A two-helix minibinder against Paenibacillus signal peptidase I

The surface of Paenibacillus signal peptidase I covered by the binder was largely helical, with exposed leucines and aromatic side chains bordered by arginines and adjoining loops. The binder was a 70-residue chain that laid two helices across it. All structures and binding outcomes here came from prediction, and none was measured.

Target sequence: MQADLEAIRMVKHRVDHRGYIDLPSSGQSMYPLIRQGDLCRFVRCERQELAPGDIILFRSREGRLVGHRYLYTSRQGEESWLVCKGDSNVRHDAPIPYREVIGKLLWIKSARRMTLSTHYRARLLGRTFTRFPGCSRYVALYLRWKAKIL

Starting binder: MSEKEEKKEMKEEMFAALIIFFEEMLDDLIEFIEKKKKEDDDEETEEEIEELLDAMLKALAMMLEEANNL

Computed backbone of the complex, before any changes:
Amino acid sequence: MQADLEAIRMVKHRVDHRGYIDLPSSGQSMYPLIRQGDLCRFVRCERQELAPGDIILFRSREGRLVGHRYLYTSRQGEESWLVCKGDSNVRHDAPIPYREVIGKLLWIKSARRMTLSTHYRARLLGRTFTRFPGCSRYVALYLRWKAKIL
Amino acid sequence: MSEKEEKKEMKEEMFAALIIFFEEMLDDLIEFIEKKKKEDDDEETEEEIEELLDAMLKALAMMLEEANNL
Repeated sequence: MQADLEAIRMVKHRVDHRGYIDLPSSGQSMYPLIRQGDLCRFVRCERQELAPGDIILFRSREGRLVGHRYLYTSRQGEESWLVCKGDSNVRHDAPIPYREVIGKLLWIKSARRMTLSTHYRARLLGRTFTRFPGCSRYVALYLRWKAKIL
Repeated sequence: MSEKEEKKEMKEEMFAALIIFFEEMLDDLIEFIEKKKKEDDDEETEEEIEELLDAMLKALAMMLEEANNL
């Protein structure tokens, strides 16, 4: 995983010094809001700027660069852990400390449109998947069926 | 905000999210049809379209059922 670690360090360095990074989305974990191949801008953020429902860029416990929805903070003793999940994933990610957060989503750009994170569609989906994380199972099921056909 | 008003807002939010989900699934269907127009196999394409439509409707029905039970 040495190459992955170096790539994540470069991403964090760019966000820290330029204030943002643009990354293409891979996979379907944030469907329906983010489609595979969409360009996503993540901006540097302070801890107090994070709110449940934000999509954040972070280093996962498995050492991967991940852009998923921040659901809530879980406290265990004196430690605070961010719980995140992909919108189409049934299970949440392994919780992470704030220091693994690199930035938060500002906008999504596809071939047809640009969607700000503050746009009504993004906010509505964010509230739904944050308040009803179980809805992800219907999205996951649809994506499984679609993959069998296509 | 009362418990009754909270449940009404939750249901309305889920219906609105269901509409957005449906719109994205329609985009999937349109993209599939456009891709298949470049292929000269109308019978197989019709079957694949019907299967994708069935998947879309099943997912919507399950989500709609959950929204109605709020």

Binder helix 1 ran from target F132 past L124 to the loop bearing Y31, P32 and R35. Helix 2 followed the target's Y138, Y142, W145 and I149. Each mutant was made from and compared with the working design, the best so far. Mutations always refer to binder residues.

In terms of binding the target, M10→F/M63→I/L70→W presumably made the binder inferior to the starting design. Position 10 in helix 1 and position 70 at the tail still touched target F132, and I63 in helix 2 still met target Y138. Binder M14 lost F132, so the added rings may have crowded it out.

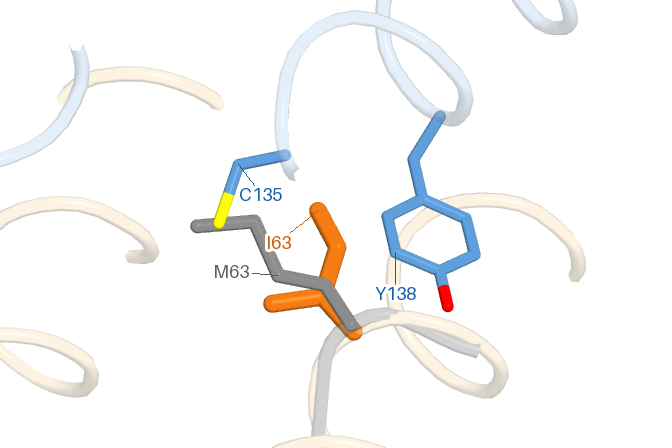
M63→I beside target C135 and Y138, with the old side chain gray, the new one orange and target residues blue. Throughout, dashed lines are the polar contacts of just the one model drawn; a bond that most other predictions lack is treated as absent in the text.

The verdict on M25→V/F32→Y/E51→K was a large predicted destabilization of binding. Positions 25 and 32 in helix 1 and 51 in helix 2 kept their respective target partners, Y142, L150 and I149, leaving the drop unexplained by the contacts.

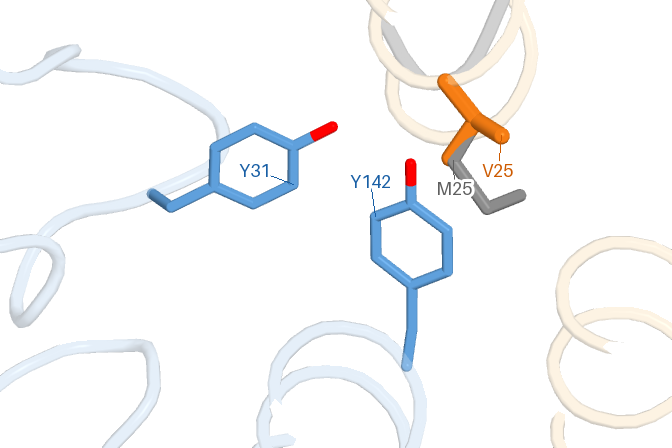
M25→V with target Y31 and Y142.

With E13→Y/M25→W/A55→L, the target was expected to be held far more weakly. The original residues had rested on target L124, Y142 and W145, respectively, and E13 had also paired with target R127 and R131. The mutant could not be placed reliably, so crowding by the larger side chains was only a guess.

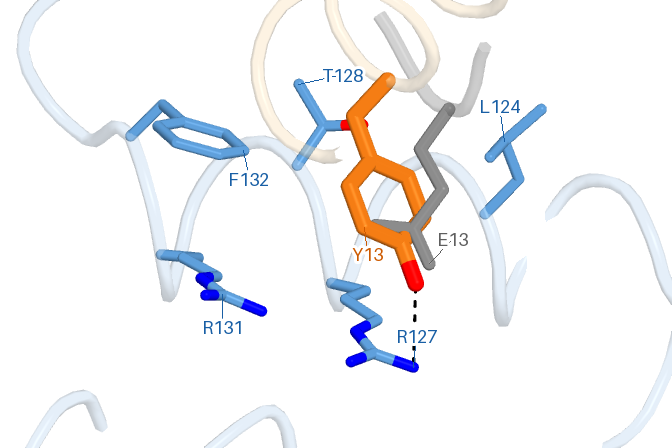
E13→Y near target L124, R127, T128 and R131.

M14→F was roughly neutral for predicted binding. The helix 1 ring kept methionine's contacts with target F132 and C135 and reached T128 as well. The site apparently accepted either hydrophobic residue, and the starting design stayed in place.

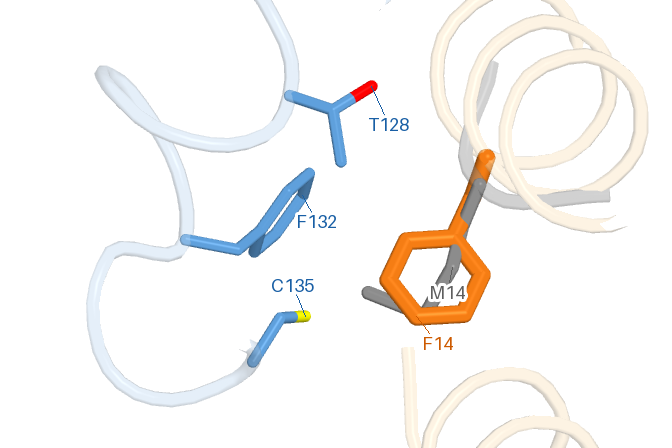
M14→F with target T128, F132 and C135.

For binding, E13→A/I20→A/L70→N was predicted to be far inferior to the working design. A13 gave up the salt bridges to target R127 and R131, although it gained a backbone hydrogen bond to T128 and binder E9 picked up R127. A20 lost target L124, while N70 stayed against F132. Trimming helix 1 may have left the target's leucines poorly covered.

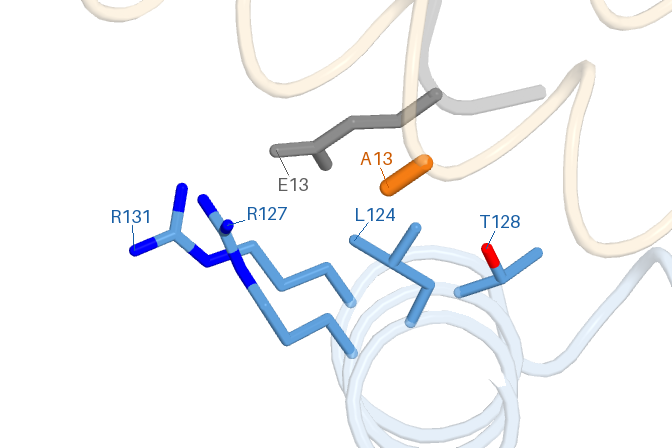
E13→A with target L124, R127, T128 and R131.

The computed verdict on E13→A/F32→W/E51→G was strongly destabilizing for binding. A13 again traded its salt bridges for a backbone bond to target T128, and this time lost L124. W32 retained target L150, but G51 hardly reached I149, and glycine tends to weaken a helix. Binder M14 and D28 also lost packing against target F132 and K146, respectively.

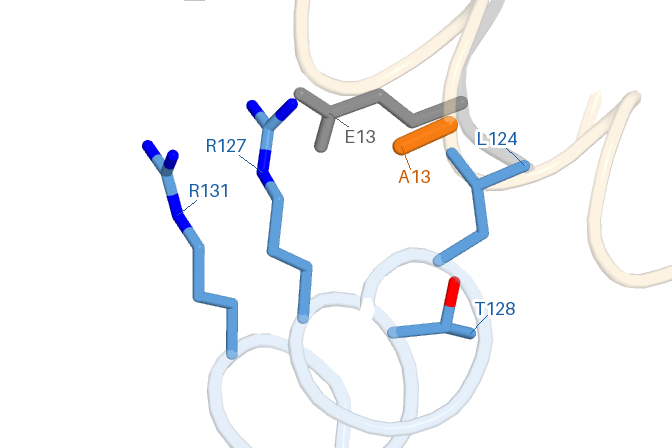
E13→A facing target L124, R127, T128 and R131.

With E13→L/F21→M/E48→K, the target was predicted to be held more tightly. Leucine replaced the salt bridges at position 13 with packing against target L124, R127 and T128. In helix 2, K48 settled onto target I149, which glutamate had only grazed. M21, midway along helix 1, made much lighter contact than the phenylalanine, which had rested on target Y31, P32, V139 and Y142. New nonpolar contacts may have outweighed that loss, though no mutation was tested alone. All three entered the working design.

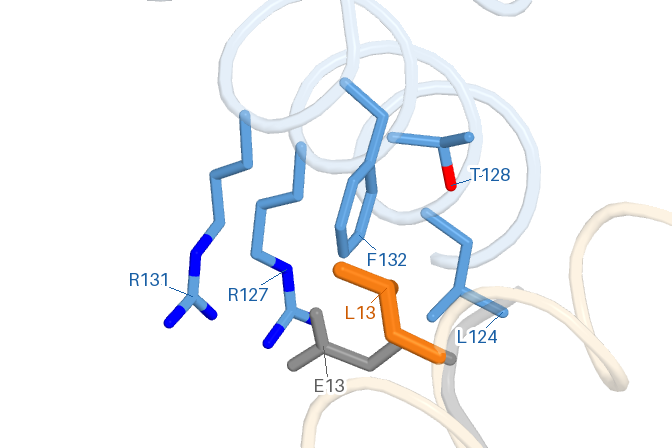
E13→L with target L124, R127, T128 and F132.

M14→F/A16→G/E31→D, all in helix 1, was about neutral for modelled binding. F14 kept target F132 and C135, G16 nearly lost L124, and D31 formed a salt bridge with R112 where glutamate had only brushed R35. Small gains and losses may have cancelled, and the mutations were not kept.

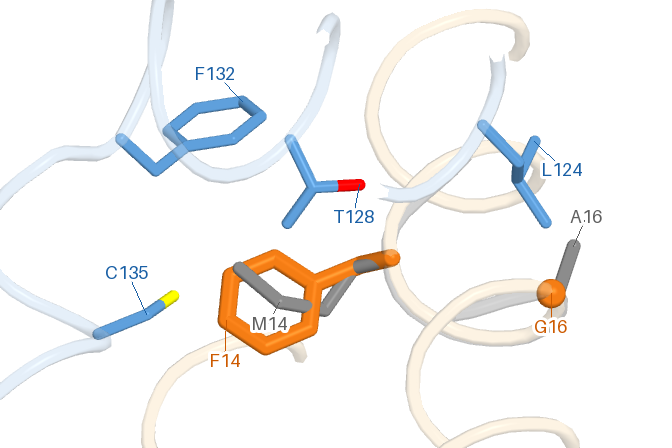
M14→F/A16→G with target L124, T128, F132 and C135.

In terms of binding, I30→D presumably left the binder inferior to the working design. Both side chains scarcely reached target R112. Binder E9, E31 and K48 gained polar contacts and L70 lost target F132, which did not clearly explain the result. Aspartate is a poor helix former and may have unsettled helix 1.

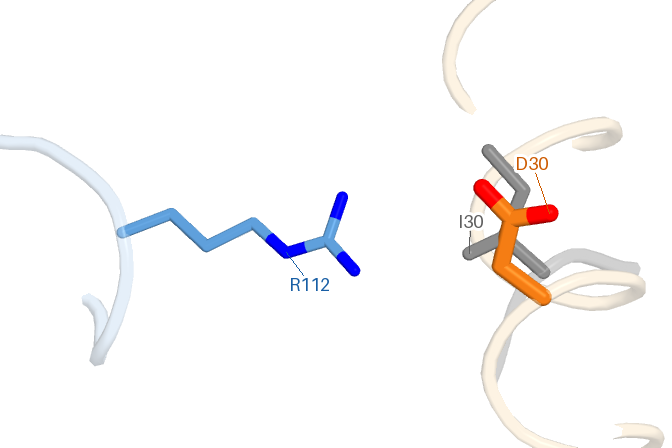
I30→D near target R112.

For E24→Q/E51→F/M62→I, the predicted verdict was a large destabilization of binding. In helix 1, Q24 kept hydrogen bonds to the target but gave up salt bridges with R35, R113 and R121. F51 stayed on target I149, while the shorter I62 in helix 2 retained Y138 and lost L141. The cost could not be assigned to any one mutation.

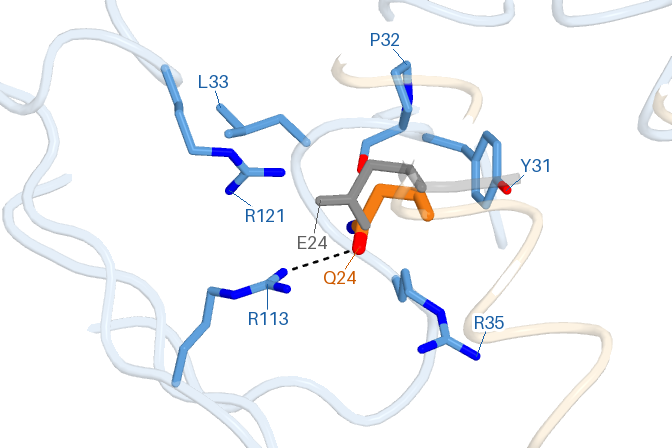
E24→Q with target P32, R35, R113 and R121.

Had D28→Y/F32→W/L52→N been adopted, the predicted hold on the target would have been far weaker. No dependable arrangement of the complex emerged. D28 in helix 1 had hydrogen-bonded to target Y31 and Y142 and paired with R35 and K146. L52 in helix 2 had covered target Y142 and K146, and F32 had met L150. Removing both the charge and the leucine plausibly disrupted this shared patch.

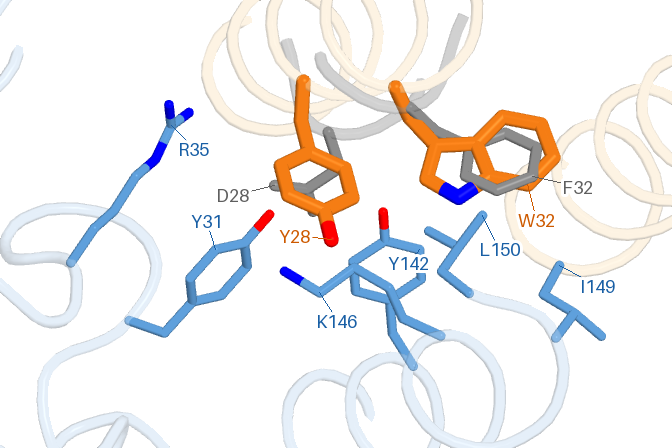
D28→Y/F32→W near target Y31, R35, Y142, K146 and L150.

E66→D was essentially neutral for computed binding and was not carried forward. Near the end of helix 2, the shorter acid preserved the salt bridge to target R137 and the hydrogen bond and packing with Y138. Binder M63 lost target C135 at no evident cost.

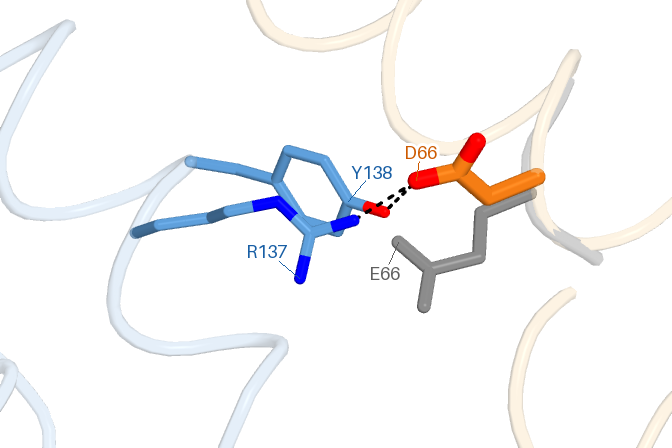
E66→D with target R137 and Y138.

As a binder, the E23→V/D28→N/E51→M mutant was predicted to fall far below the working design. Its position on the target was uncertain. It lacked the acids that had paired with target R121, R35 and K146, and it altered the residue against I149. Asparagine resembles aspartate in shape, so charge may have mattered at position 28, but the accompanying mutations left that unproven.

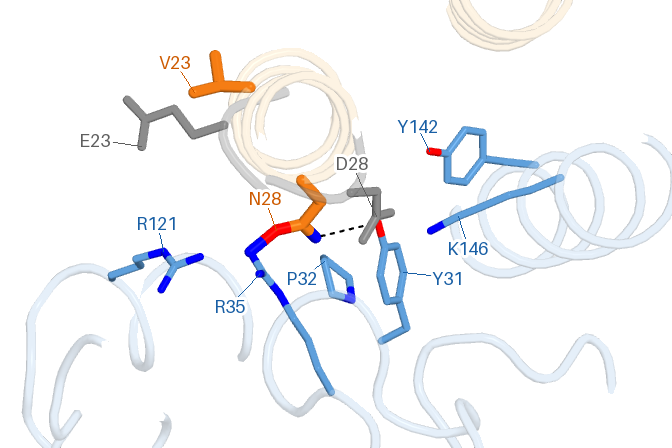
D28→N/E23→V near target R35, R121, Y142 and K146.

The modelled verdict on F32→L/L52→Y/A55→L was heavily destabilizing for binding. L32 kept target L150, Y52 added a hydrogen bond to Y142, and L55 spread from W145 onto Y142 and K146. However, binder M56 lost target Y142 and M63 lost C135. The extra bulk may have shifted helix 2.

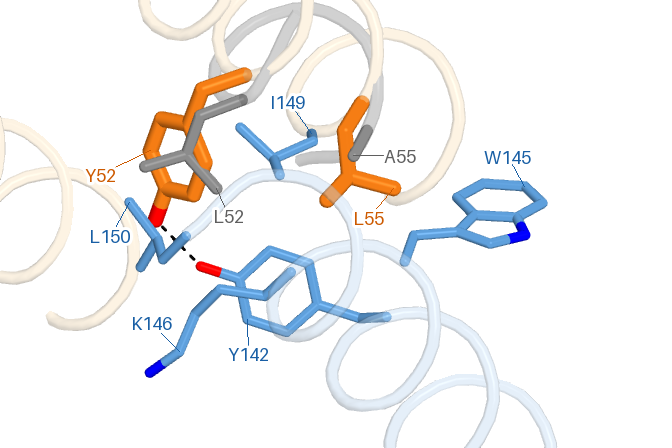
L52→Y/A55→L with target Y142, W145 and K146.

With A16→G/E24→A/E51→K, a tighter hold on the target was predicted. A24 gave up the salt bridges to target R35, R113 and R121, but packed against Y31 and P32 and made a backbone hydrogen bond to Y31. Binder M21 also gained target Y31, suggesting that helix 1 sat closer to this loop. G16 only skimmed target L124, K51 stayed on I149, and binder L70 lost F132. The three were carried forward together, their separate contributions unknown.

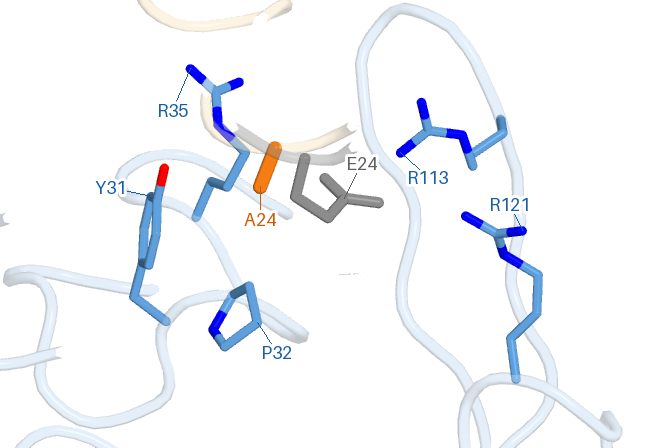
E24→A with target Y31, P32, R35, R113 and R121.

A59→V was favorable for predicted binding. Alanine in the middle of helix 2 had touched only target Y142, whereas valine also reached Y138, L141 and W145. It seemed to fill a small hydrophobic hollow without displacing its neighbors, and it joined the working design.

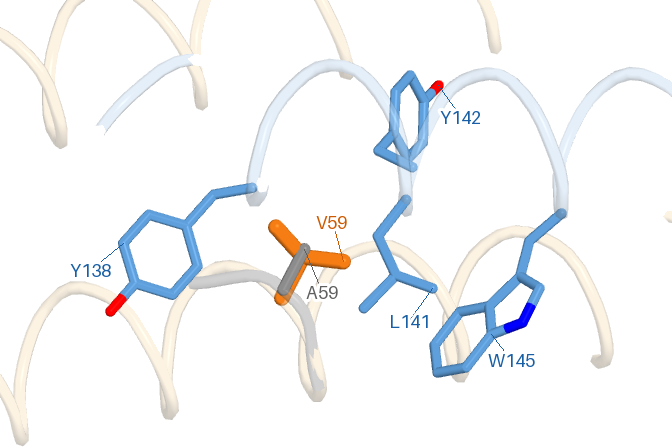
A59→V with target Y138, L141, Y142 and W145.

In terms of binding the target, D27→W/L52→M/A55→F presumably made the binder far inferior. W27 in helix 1 lay against target R112 but lost the salt bridges to R112 and R113. F55 extended from target W145 to L141 and Y142, while M52 lost Y142 and K146. Binder K51, M56 and K58 also lost their target contacts, consistent with the ring propping helix 2 away.

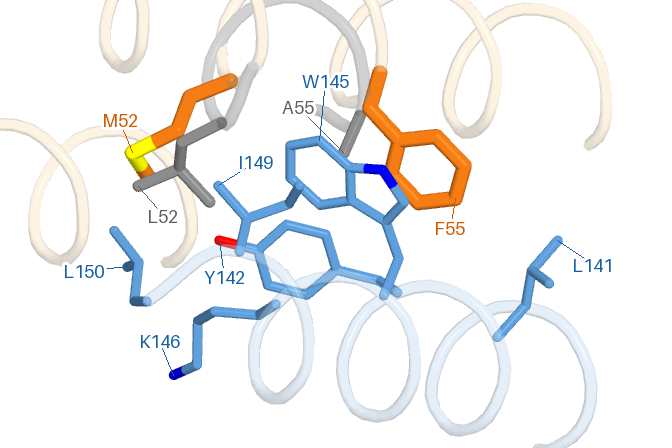
L52→M/A55→F with target L141, Y142, W145 and K146.

For A24→D, the computed verdict was sharply destabilizing for binding. Aspartate formed salt bridges with target R113 and R121, but alanine's packing and backbone bond with Y31 disappeared. Binder M21 also came off target Y31, P32 and Y142. Close packing at this loop appeared to be worth more than charge pairing.

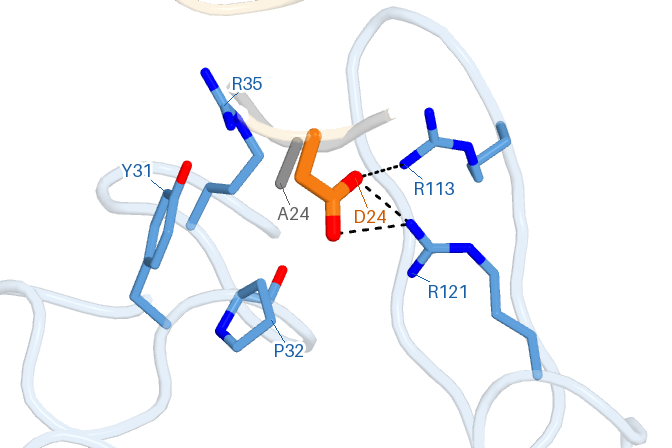
A24→D with target Y31, P32, R113 and R121.

With A55→V, the target was expected to be held about equally tightly. Valine added target Y142 and I149 to the existing W145 contact, but binder L52 lost L150 and M56 lost Y142. The exchange apparently balanced out, and alanine was retained.

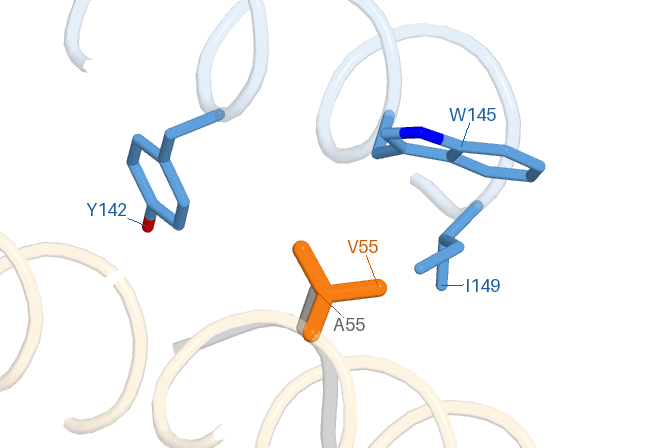
A55→V with target Y142, W145 and I149.

The best design overall carried E13→L/A16→G/F21→M/E24→A/E48→K/E51→K/A59→V. It was predicted to bind far better than the starting design, with a confidently modelled interface.

Final binder: MSEKEEKKEMKELMFGALIIMFEAMLDDLIEFIEKKKKEDDDEETEEKIEKLLDAMLKVLAMMLEEANNL

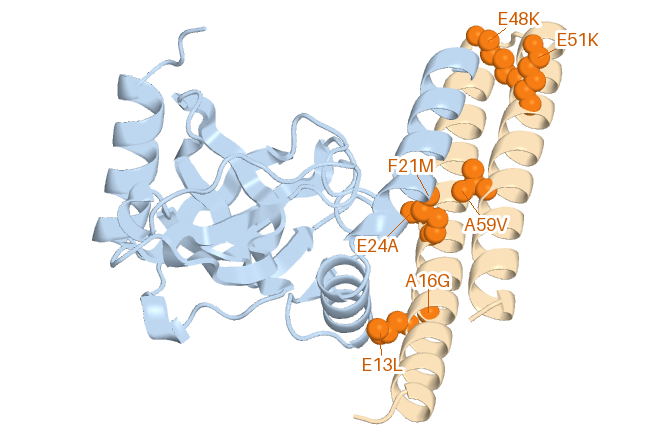
The final complex, with the target pale blue, the binder pale orange and side chains that differ from the start as orange spheres.

The predictions favored a snug hydrophobic face bordered by acids. On helix 1, that meant leucine at 13 near target R127 and T128, isoleucine at 20 against L125, and methionine at 21 with a small alanine at 24 against Y31 and P32. On helix 2, valine at 59 suited the target's Y138, L141, Y142 and W145, flanked by binder L52, M56 and M62. Binder acids at 23, 27, 28 and 66 faced the target's basic residues, although only position 66 was tested alone, and it accepted either acid. Position 14 tolerated methionine or phenylalanine, and 55 alanine or valine.

The predictions argued against aspartate at 24 or 30 and, less certainly because other mutations came along, against removing D28, replacing L52 or putting anything larger than valine at 55. Added bulk or an extra salt bridge was not favored when neighboring binder residues lost their packing on the target.